# A minibinder against an LprI domain, swap by swap

A tryptophan sits in a loop at one edge of this site, just ahead of a helix that runs across the binding surface. The target was a lysozyme inhibitor LprI N-terminal domain-containing protein from Paracoccaceae, and the binder a 63-residue, three-helix miniprotein. All structures and outcomes here were computed, and none was measured at the bench.

Target: MKNFLLSLGLAVLAMGAQAETKLSQAHVNSMACLENMGQNTSWGQCLGLIFEPCVSLEVASDAHLACLQSEREGWTATMRLLQEDVTEAITVKSAEDLAGILSGWINYVSQKCQAEGDPEGKPRLAAKQLGCQITELVGLSGEYAACLEGRSTADYCVLKE

Starting binder: MTEVEKEKEKAIKEIKELLKKTKNPNVKEYLKWMLKVVETKDLMPADFKAILERVKKIVKEYS

Predicted complex (target, then binder):
């Protein structure tokens, strides 16, 4: 359960929490998906949910691209939150190793997603690049969640006692 | 054939069949993307199953 109650029953905090929730709805949805998948030990279902809010929108329209950008923002927020949690949960040595791994991952995703091509032009290319980035963010977020749940065999996932 | 290979090939086959049947262009693009995901991501058997189940729900909902 979330502890946004940090200051219980205060209208000002409720309004602040509401605004953050609205601005980060994709973040909330991504966290809910990952938490639900932890019991089943599979984050792959969250790959099936990406773009779901955007499926009703005309492909590569301004609305579709904005929707994909919002999804990317939400998954980025989820990834960063989980990265902070993993960094705190693993040994200092492993956290140093993870920083290097993350730097490599960022460069890989940037290059991979920039290489997306589409003969039909820039709006569809932008949608493909966003989809590529979102897909990779889901994967990294899922690996982090697995680590925090004690299910990861990744070399960096050496949990503190 | 390993369990991963079996589930991967099943998901690929079923998504391709849905692509042939689906007329909604938005759903077709979703399916093309999910096909790329199952073809290229290194997933566990349970992941392929979960993705396929979700894909079927989305196709049913938006077709």
């Amino acid at each position: 359960m979330k502890n946004f109650l940090l200051s219980l029953g205060l209208a000002v905090l409720a309004m602040g929490a509401q605004a953050e929730t609205k601005l980060s709805q994709a973040h909330v949805n991504s966290m809910a998906c990952l938490e639900n998948m932890g019991q089943n030990t599979s984050w792959g279902q969250c790959l099936g949910l990406i773009f779901e809010p955007c499926v009703s929108l005309e492909v590569a329209s301004d609305a579709h691209l904005a929707c994909l950008q919002s999804e990317r923002e939400g998954w980025t927020a989820t990834m960063r939150l989980l990265q902070e949690d993993v960094t705190e949960a693993i040994t200092v040595k492993s956290a140093e190793d993870l920083a290097g791994i993350l730097s490599g991952w960022i460069n890989y995703v940037s290059q991979k997603c920039q290489a997306e091509g589409d003969p039909e032009g820039k709006p569809r290319l932008a949608a493909k690049q966003l989809g590529c980035q979102i897909t990779e963010l889901v994967g990294l977020s899922g690996e982090y969640a697995a680590c925090l749940e004690g299910r990861s065999t990744a070399d960096y996932c050496v949990l503190k006692e | 054939m390993t369990e991963v290979e079996k589930e991967k090939e099943k998901a690929i086959k079923e998504i391709k069949e849905l692509l042939k049947k689906t007329k909604n262009p938005n759903v077709k693009e979703y399916l093309k993307w999910m096909l790329k995901v199952v073809e290229t991501k290194d997933l566990m058997p349970a992941d392929f199953k979960a993705i396929l189940e979700r894909v079927k729900k989305i196709v049913k909902e938006y077709s």

Swaps are always in the binder. Each variant was built on, and compared with, the best design up to that point, the baseline.

## Helix 3 and the target's loops

The first variant combined L43R and R54P. The binder's Leu43 had rested on the target's Leu47, while Arg54 lay across target Gly48 and Leu49 and formed a salt bridge with Glu52. In prediction, it badly underperformed the baseline. No reliable pose emerged. Proline in mid-helix removes a backbone hydrogen bond and cannot replace the salt bridge, though the new charge at 43 may also have hurt.

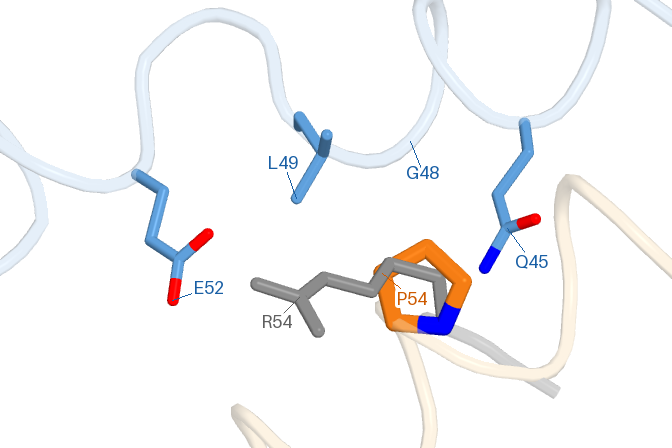
R54P laid onto the earlier pose near target Gly48, Leu49 and Glu52, with the old side chain gray, the new one orange and target residues blue. Only one of the repeated predictions is pictured each time, with dashes for its possible hydrogen bonds; the description keeps to bonds found in a majority of the models.

Next came N26D and A46G. Asn26, on binder helix 2, had hydrogen-bonded to the target backbone from Val55 to Leu57; Ala46 had no steady contact. This variant ranked higher for predicted binding and became the baseline. Asp26 now lay against target Glu58 and Val59, bonding to the latter's backbone, and Gly46 made a backbone-to-backbone hydrogen bond with target Asn40. Losing the methyl may have let the chains approach, but either swap could explain the gain.

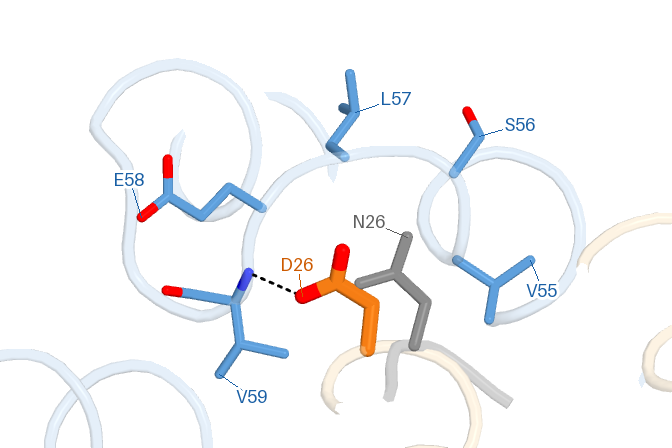
N26D beside the target segment from Val55 to Val59.

L43G and P45A followed. In this baseline the binder's Leu43 lay against the target's Trp43, and Pro45 grazed target Asn40. Carrying these swaps, the binder was expected to attach more firmly, and both were kept. The new residues only brushed the same partners, but binder Val37 gained contact with target Trp43 and Thr135, and Trp33 a hydrogen bond to Thr135. A more pliable turn perhaps let helix 2 settle.

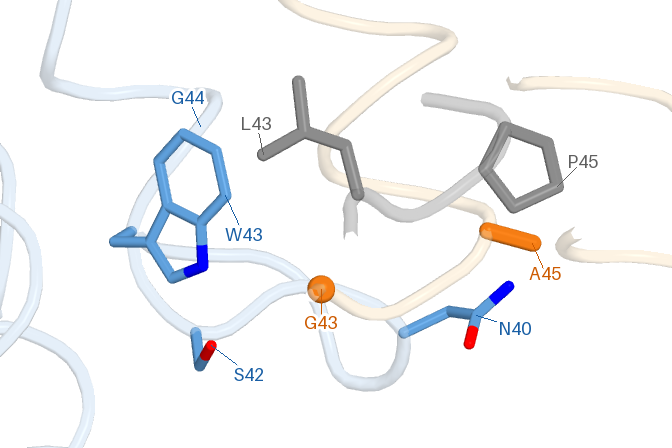
L43G and P45A near target Asn40, Ser42, Trp43 and Gly44.

## The face of helix 2

D26L and E29K replaced neighboring acids: Asp26, at target Glu58 and Val59, and Glu29, which touched Val59 and paired with target Arg124. Predicted affinity fell steeply, and the complex could not be placed with confidence. Leucine's side chain cannot hydrogen-bond, and lysine would face a like charge, so both were plausible culprits.

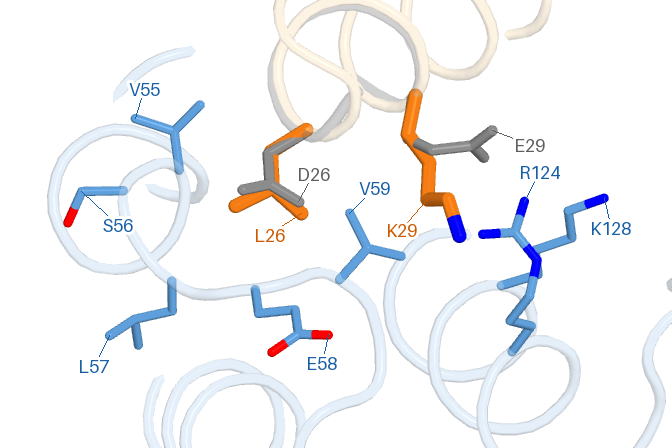
D26L and E29K laid onto the earlier pose near target Glu58, Val59, Arg124 and Lys128.

W33A and V37I altered the middle of the helix. Trp33 had packed against target Phe51 and Gly131 and bonded to Thr135; Val37 touched target Trp43, Leu47 and Thr135. The result was modelled as a far looser binder, with no dependable pose. Removing the indole probably left a hollow that a slightly larger residue one turn away could not fill.

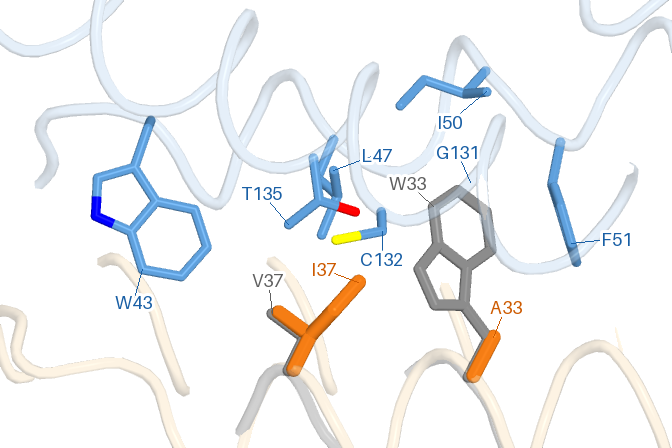
W33A and V37I laid onto the earlier pose near target Trp43, Leu47, Phe51, Gly131 and Thr135.

E29F and A50N exchanged the glutamate paired with target Arg124 and an alanine resting on target Gln45. The predicted outcome was a large improvement, and this became the baseline. Phe29 gave up the salt bridge but packed among target Val59, His64, Ala127 and Lys128, while Asn50 stayed on Gln45. Binder Trp33 also reached target Ile134, and Phe48 reached Trp43. Burying a ring was likely worth more than the ion pair, although Asn50's share was not separated.

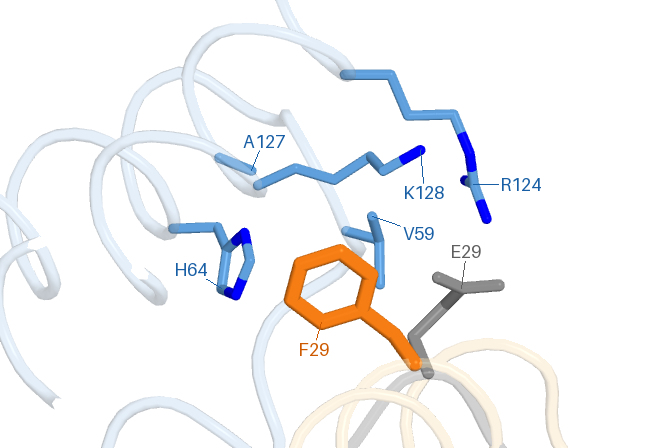
E29F among target Val59, His64, Arg124, Ala127 and Lys128.

## The binder's periphery and the target's Trp43 region

L19I, in helix 1, and S63D, at the C-terminus, changed residues with no steady target contact. The variant roughly matched the baseline in prediction and was not kept. Neither new residue engaged the target, which probably explains the indifference, though binder Trp33 lost its bond to the target's Gly131 backbone.

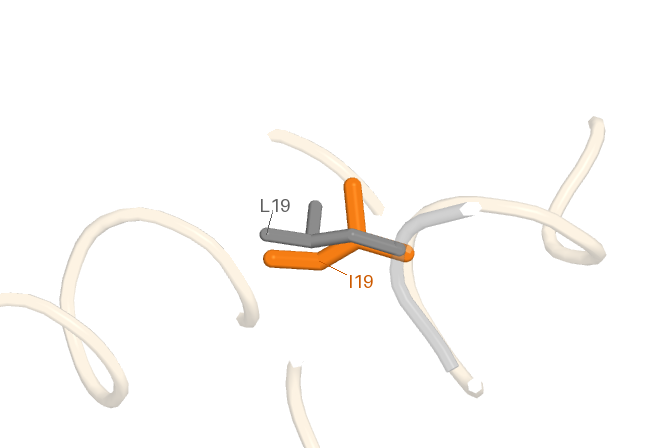
L19I, with no target residue close enough to be drawn.

K41Y was paired with I51H. Lys41 had lain on target Trp43 and formed a salt bridge with Glu136; Ile51 packed against target Trp43, Gly44 and Leu47. Against the baseline, this variant ranked far lower for predicted binding. Tyr41 bonded to target Ser42, and both newcomers to the Gly44 backbone, but the salt bridge went, as did Trp33's contacts with target Ile134 and Thr135 and its bond to Gly131. The new hydrogen bonds apparently came at the cost of a shifted binder.

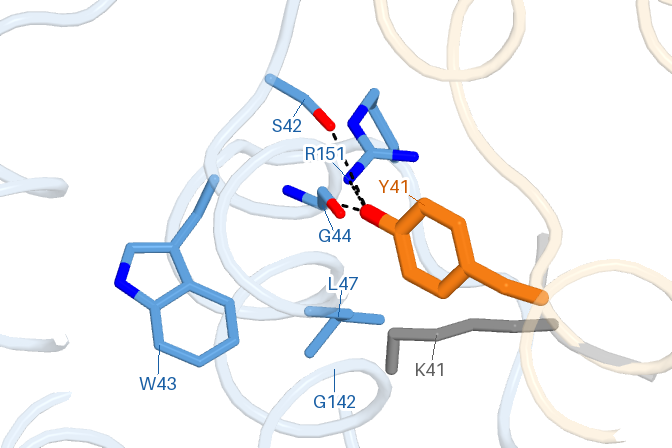
K41Y near target Ser42, Trp43, Gly44 and Leu47, with the old binder laid onto the new pose.

G46N and R54H replaced the glycine bonded to target Asn40 and the arginine paired with target Glu52. The binder was expected to hold far less firmly, and no convincing pose was found. Histidine is shorter than arginine and mostly neutral, and a side chain at 46 may have crowded the target loop.

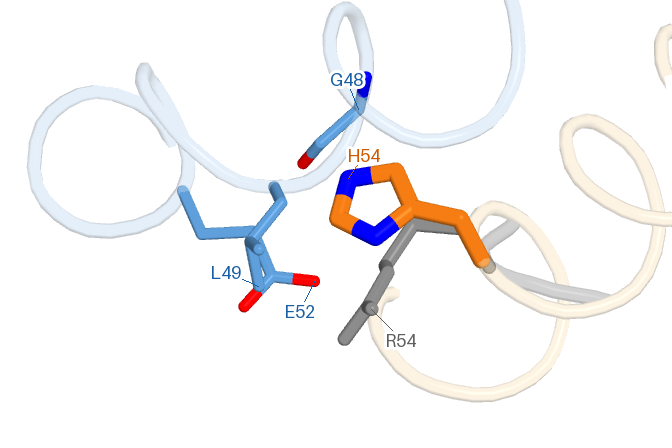
R54H laid onto the earlier pose near target Gly48, Leu49 and Glu52.

Then came K36I and D47N. Lys36 had formed a salt bridge with target Glu116, and Asp47 a web of hydrogen bonds along target Thr41 to Gly44. Predicted affinity dropped sharply, leaving the pose uncertain. A carboxylate suits the backbone NH groups where a helix begins, and asparagine would be a poorer acceptor there, but the lost salt bridge was an equally live explanation.

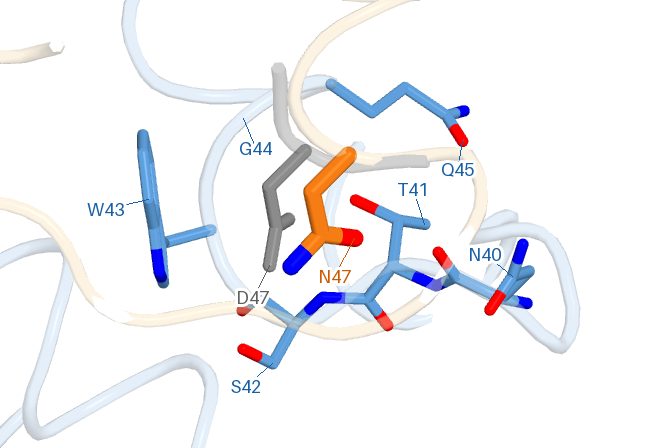
D47N laid onto the earlier pose beside target Thr41, Ser42, Trp43 and Gly44.

## Along the target's Gly44–Ser56 helix

I58N and Y62V changed the end of binder helix 3, where Ile58 lay on target Glu52 and Val55, and Tyr62 on Val55 and Ser56. This was computed to be a looser binder than the baseline. Asn58 only skimmed target Gly48, Phe51 and Glu52, and Val62 hardly reached the tyrosine's former partners. Thinner nonpolar cover over Val55 was a likely cause.

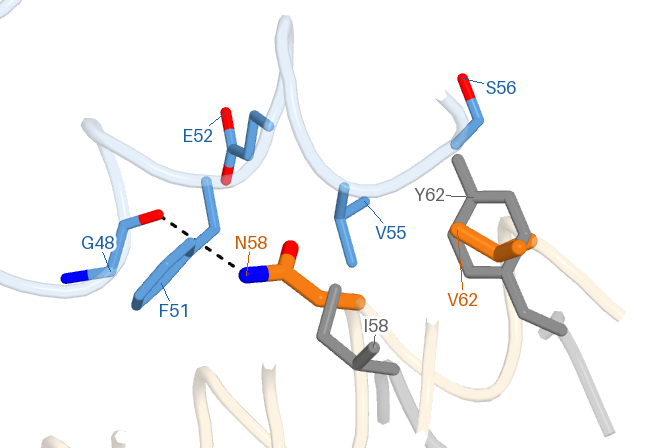
I58N and Y62V near target Phe51, Glu52, Val55 and Ser56.

V37M and G46S replaced the valine set among target Trp43, Leu47 and Thr135 and the glycine at target Asn40. The predicted outcome was a steep decline. Met37 kept the same partners, whereas Ser46 touched Asn40 without the backbone bond, and binder Asp47 lost a hydrogen bond to target Trp43. Even serine may have held the loop away, though methionine's extra length could also have mattered.

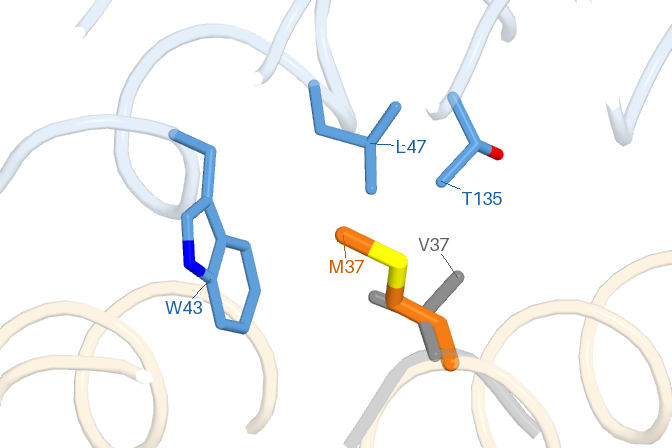
V37M among target Trp43, Leu47 and Thr135.

K32E and I58A changed a lysine with no steady contact and the isoleucine on target Glu52 and Val55. The variant's predicted standing was about level with the baseline, which stayed. Glu32 formed a salt bridge with target Arg124, and Ala58 touched target Phe51. Either a gain offset a loss, or neither position mattered much.

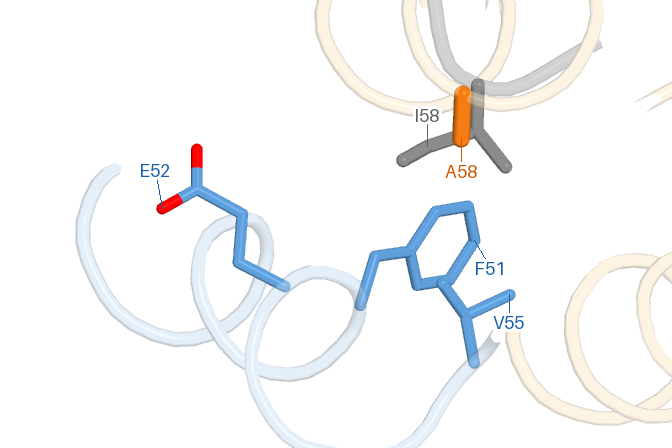
I58A near target Phe51, Glu52 and Val55.

## The aromatic contacts and the flanking charges

F29E and K41H replaced the ring lodged among target Val59, His64, Ala127 and Lys128, and the lysine paired with target Glu136. This variant ranked much lower for predicted binding. Glu29 recovered the Arg124 salt bridge but kept only Val59 of the ring's partners; His41 stayed on target Trp43, with just a hydrogen bond to Glu136. Binder Trp33 also lost target Ile134 and its bond to Gly131, suggesting that helix 2 sat less snugly.

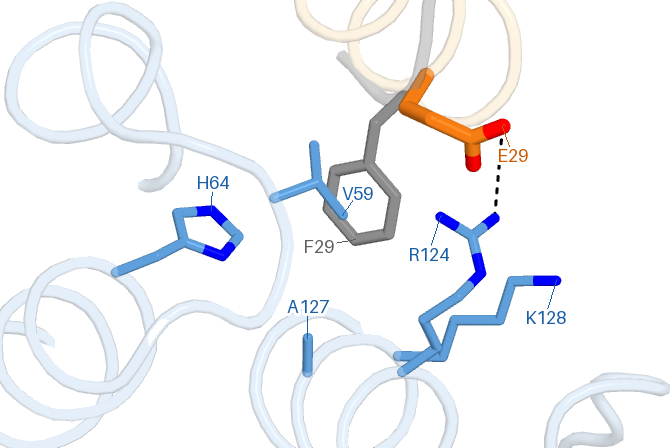
F29E among target Val59, His64, Arg124, Ala127 and Lys128.

W33F and F48L altered Trp33, then packed against target Phe51, Leu68, Gly131 and Ile134, and Phe48, which touched target Trp43. The binder was predicted to attach far less firmly, and its placement was unreliable. Phenylalanine is smaller than tryptophan and lacks its NH, so the bonds to target Gly131 and Thr135 presumably went; the loss of the ring at 48 may have added to that.

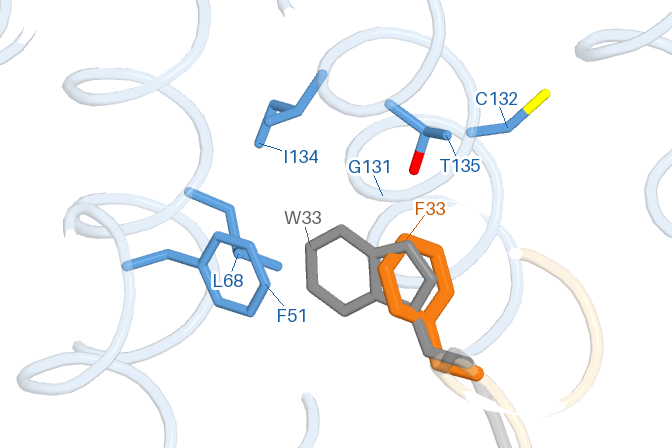
W33F laid onto the earlier pose near target Phe51, Leu68, Gly131, Ile134 and Thr135.

K36L and D47A revisited the lysine paired with target Glu116 and the aspartate bonded along target Thr41 to Gly44. Predicted affinity went down heavily. Leu36 only grazed Glu116, and Ala47 only Gly44. Binder Asp26 picked up a salt bridge with target Arg124, but Trp33 lost contacts, as though the binder had slid once both polar anchors were gone.

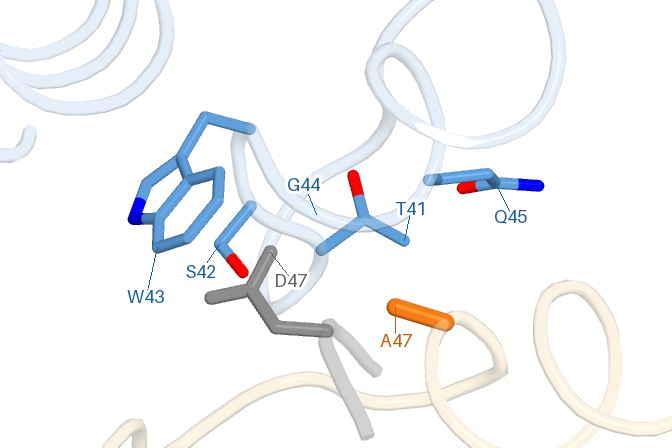
D47A beside target Thr41, Ser42, Trp43, Gly44 and Gln45.

F29L and R54Q replaced the ring between target Val59 and Lys128 and the arginine on target Glu52. The model made this a much looser binder and gave no trustworthy pose. Leucine offers less surface than phenylalanine and glutamine carries no charge, so either could have been responsible.

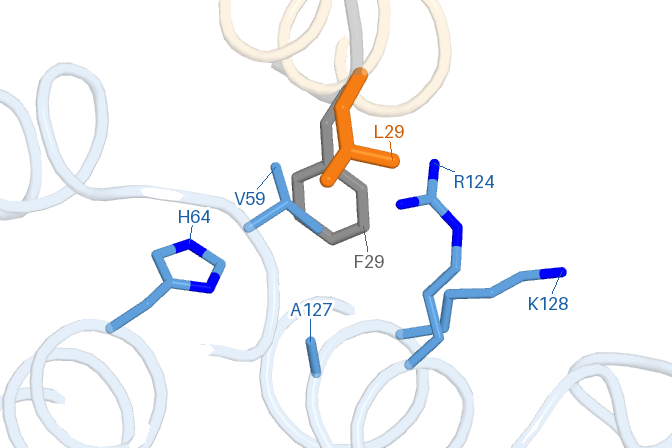
F29L laid onto the earlier pose among target Val59, His64, Ala127 and Lys128.

F29E returned alongside Y62M, changing that same ring and the tyrosine on target Val55 and Ser56. The predicted outcome was a decline. Glu29 again paired with target Arg124, Met62 touched only Ser56, and binder Trp33 again lost target Ile134 and its bond to Gly131. That repeated loss suggested that Phe29 helped seat the tryptophan, although F29E was never tried alone.

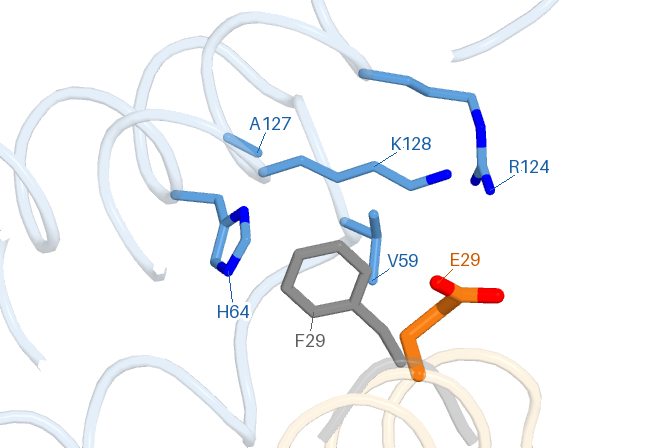
F29E near target Val59, His64, Arg124, Ala127 and Lys128.

## What this target wants

The best design was the E29F and A50N variant, which also carried N26D, A46G, L43G and P45A. It was predicted to bind far better than the start, with a confidently modelled interface.

Final binder: MTEVEKEKEKAIKEIKELLKKTKNPDVKFYLKWMLKVVETKDGMAGDFKNILERVKKIVKEYS

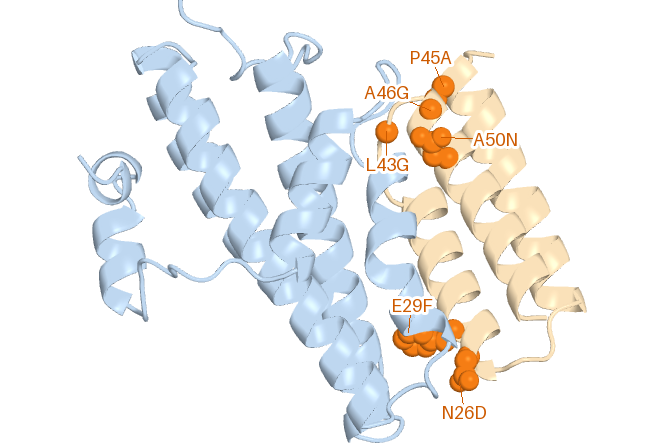
The final complex, with the target pale blue, the binder pale orange and side chains that differ from the start as orange spheres.

Since swaps came in pairs, each preference below is an inference. The predictions favored an aromatic core on binder helix 2: phenylalanine at 29, among target Val59, His64, Ala127 and Lys128, and tryptophan at 33, packing on target Phe51 and Ile134 and bonding to Gly131 and Thr135. Around the target's Trp43 they favored compact nonpolar Val37 and Ile51, a ring at 48, and small residues in the binder's turn, with Gly46 close to target Asn40.

At the edges they favored aspartates at 26 and 47 to meet the target backbone, and positive charges at 36, 41 and 54 opposite target Glu116, Glu136 and Glu52. Tyr62 appeared useful over target Val55, while position 58 seemed to tolerate alanine. The changes to avoid, on these predictions, were shrinking the aromatics, adding a side chain at 46, putting proline in mid-helix and neutralizing the flanking charges.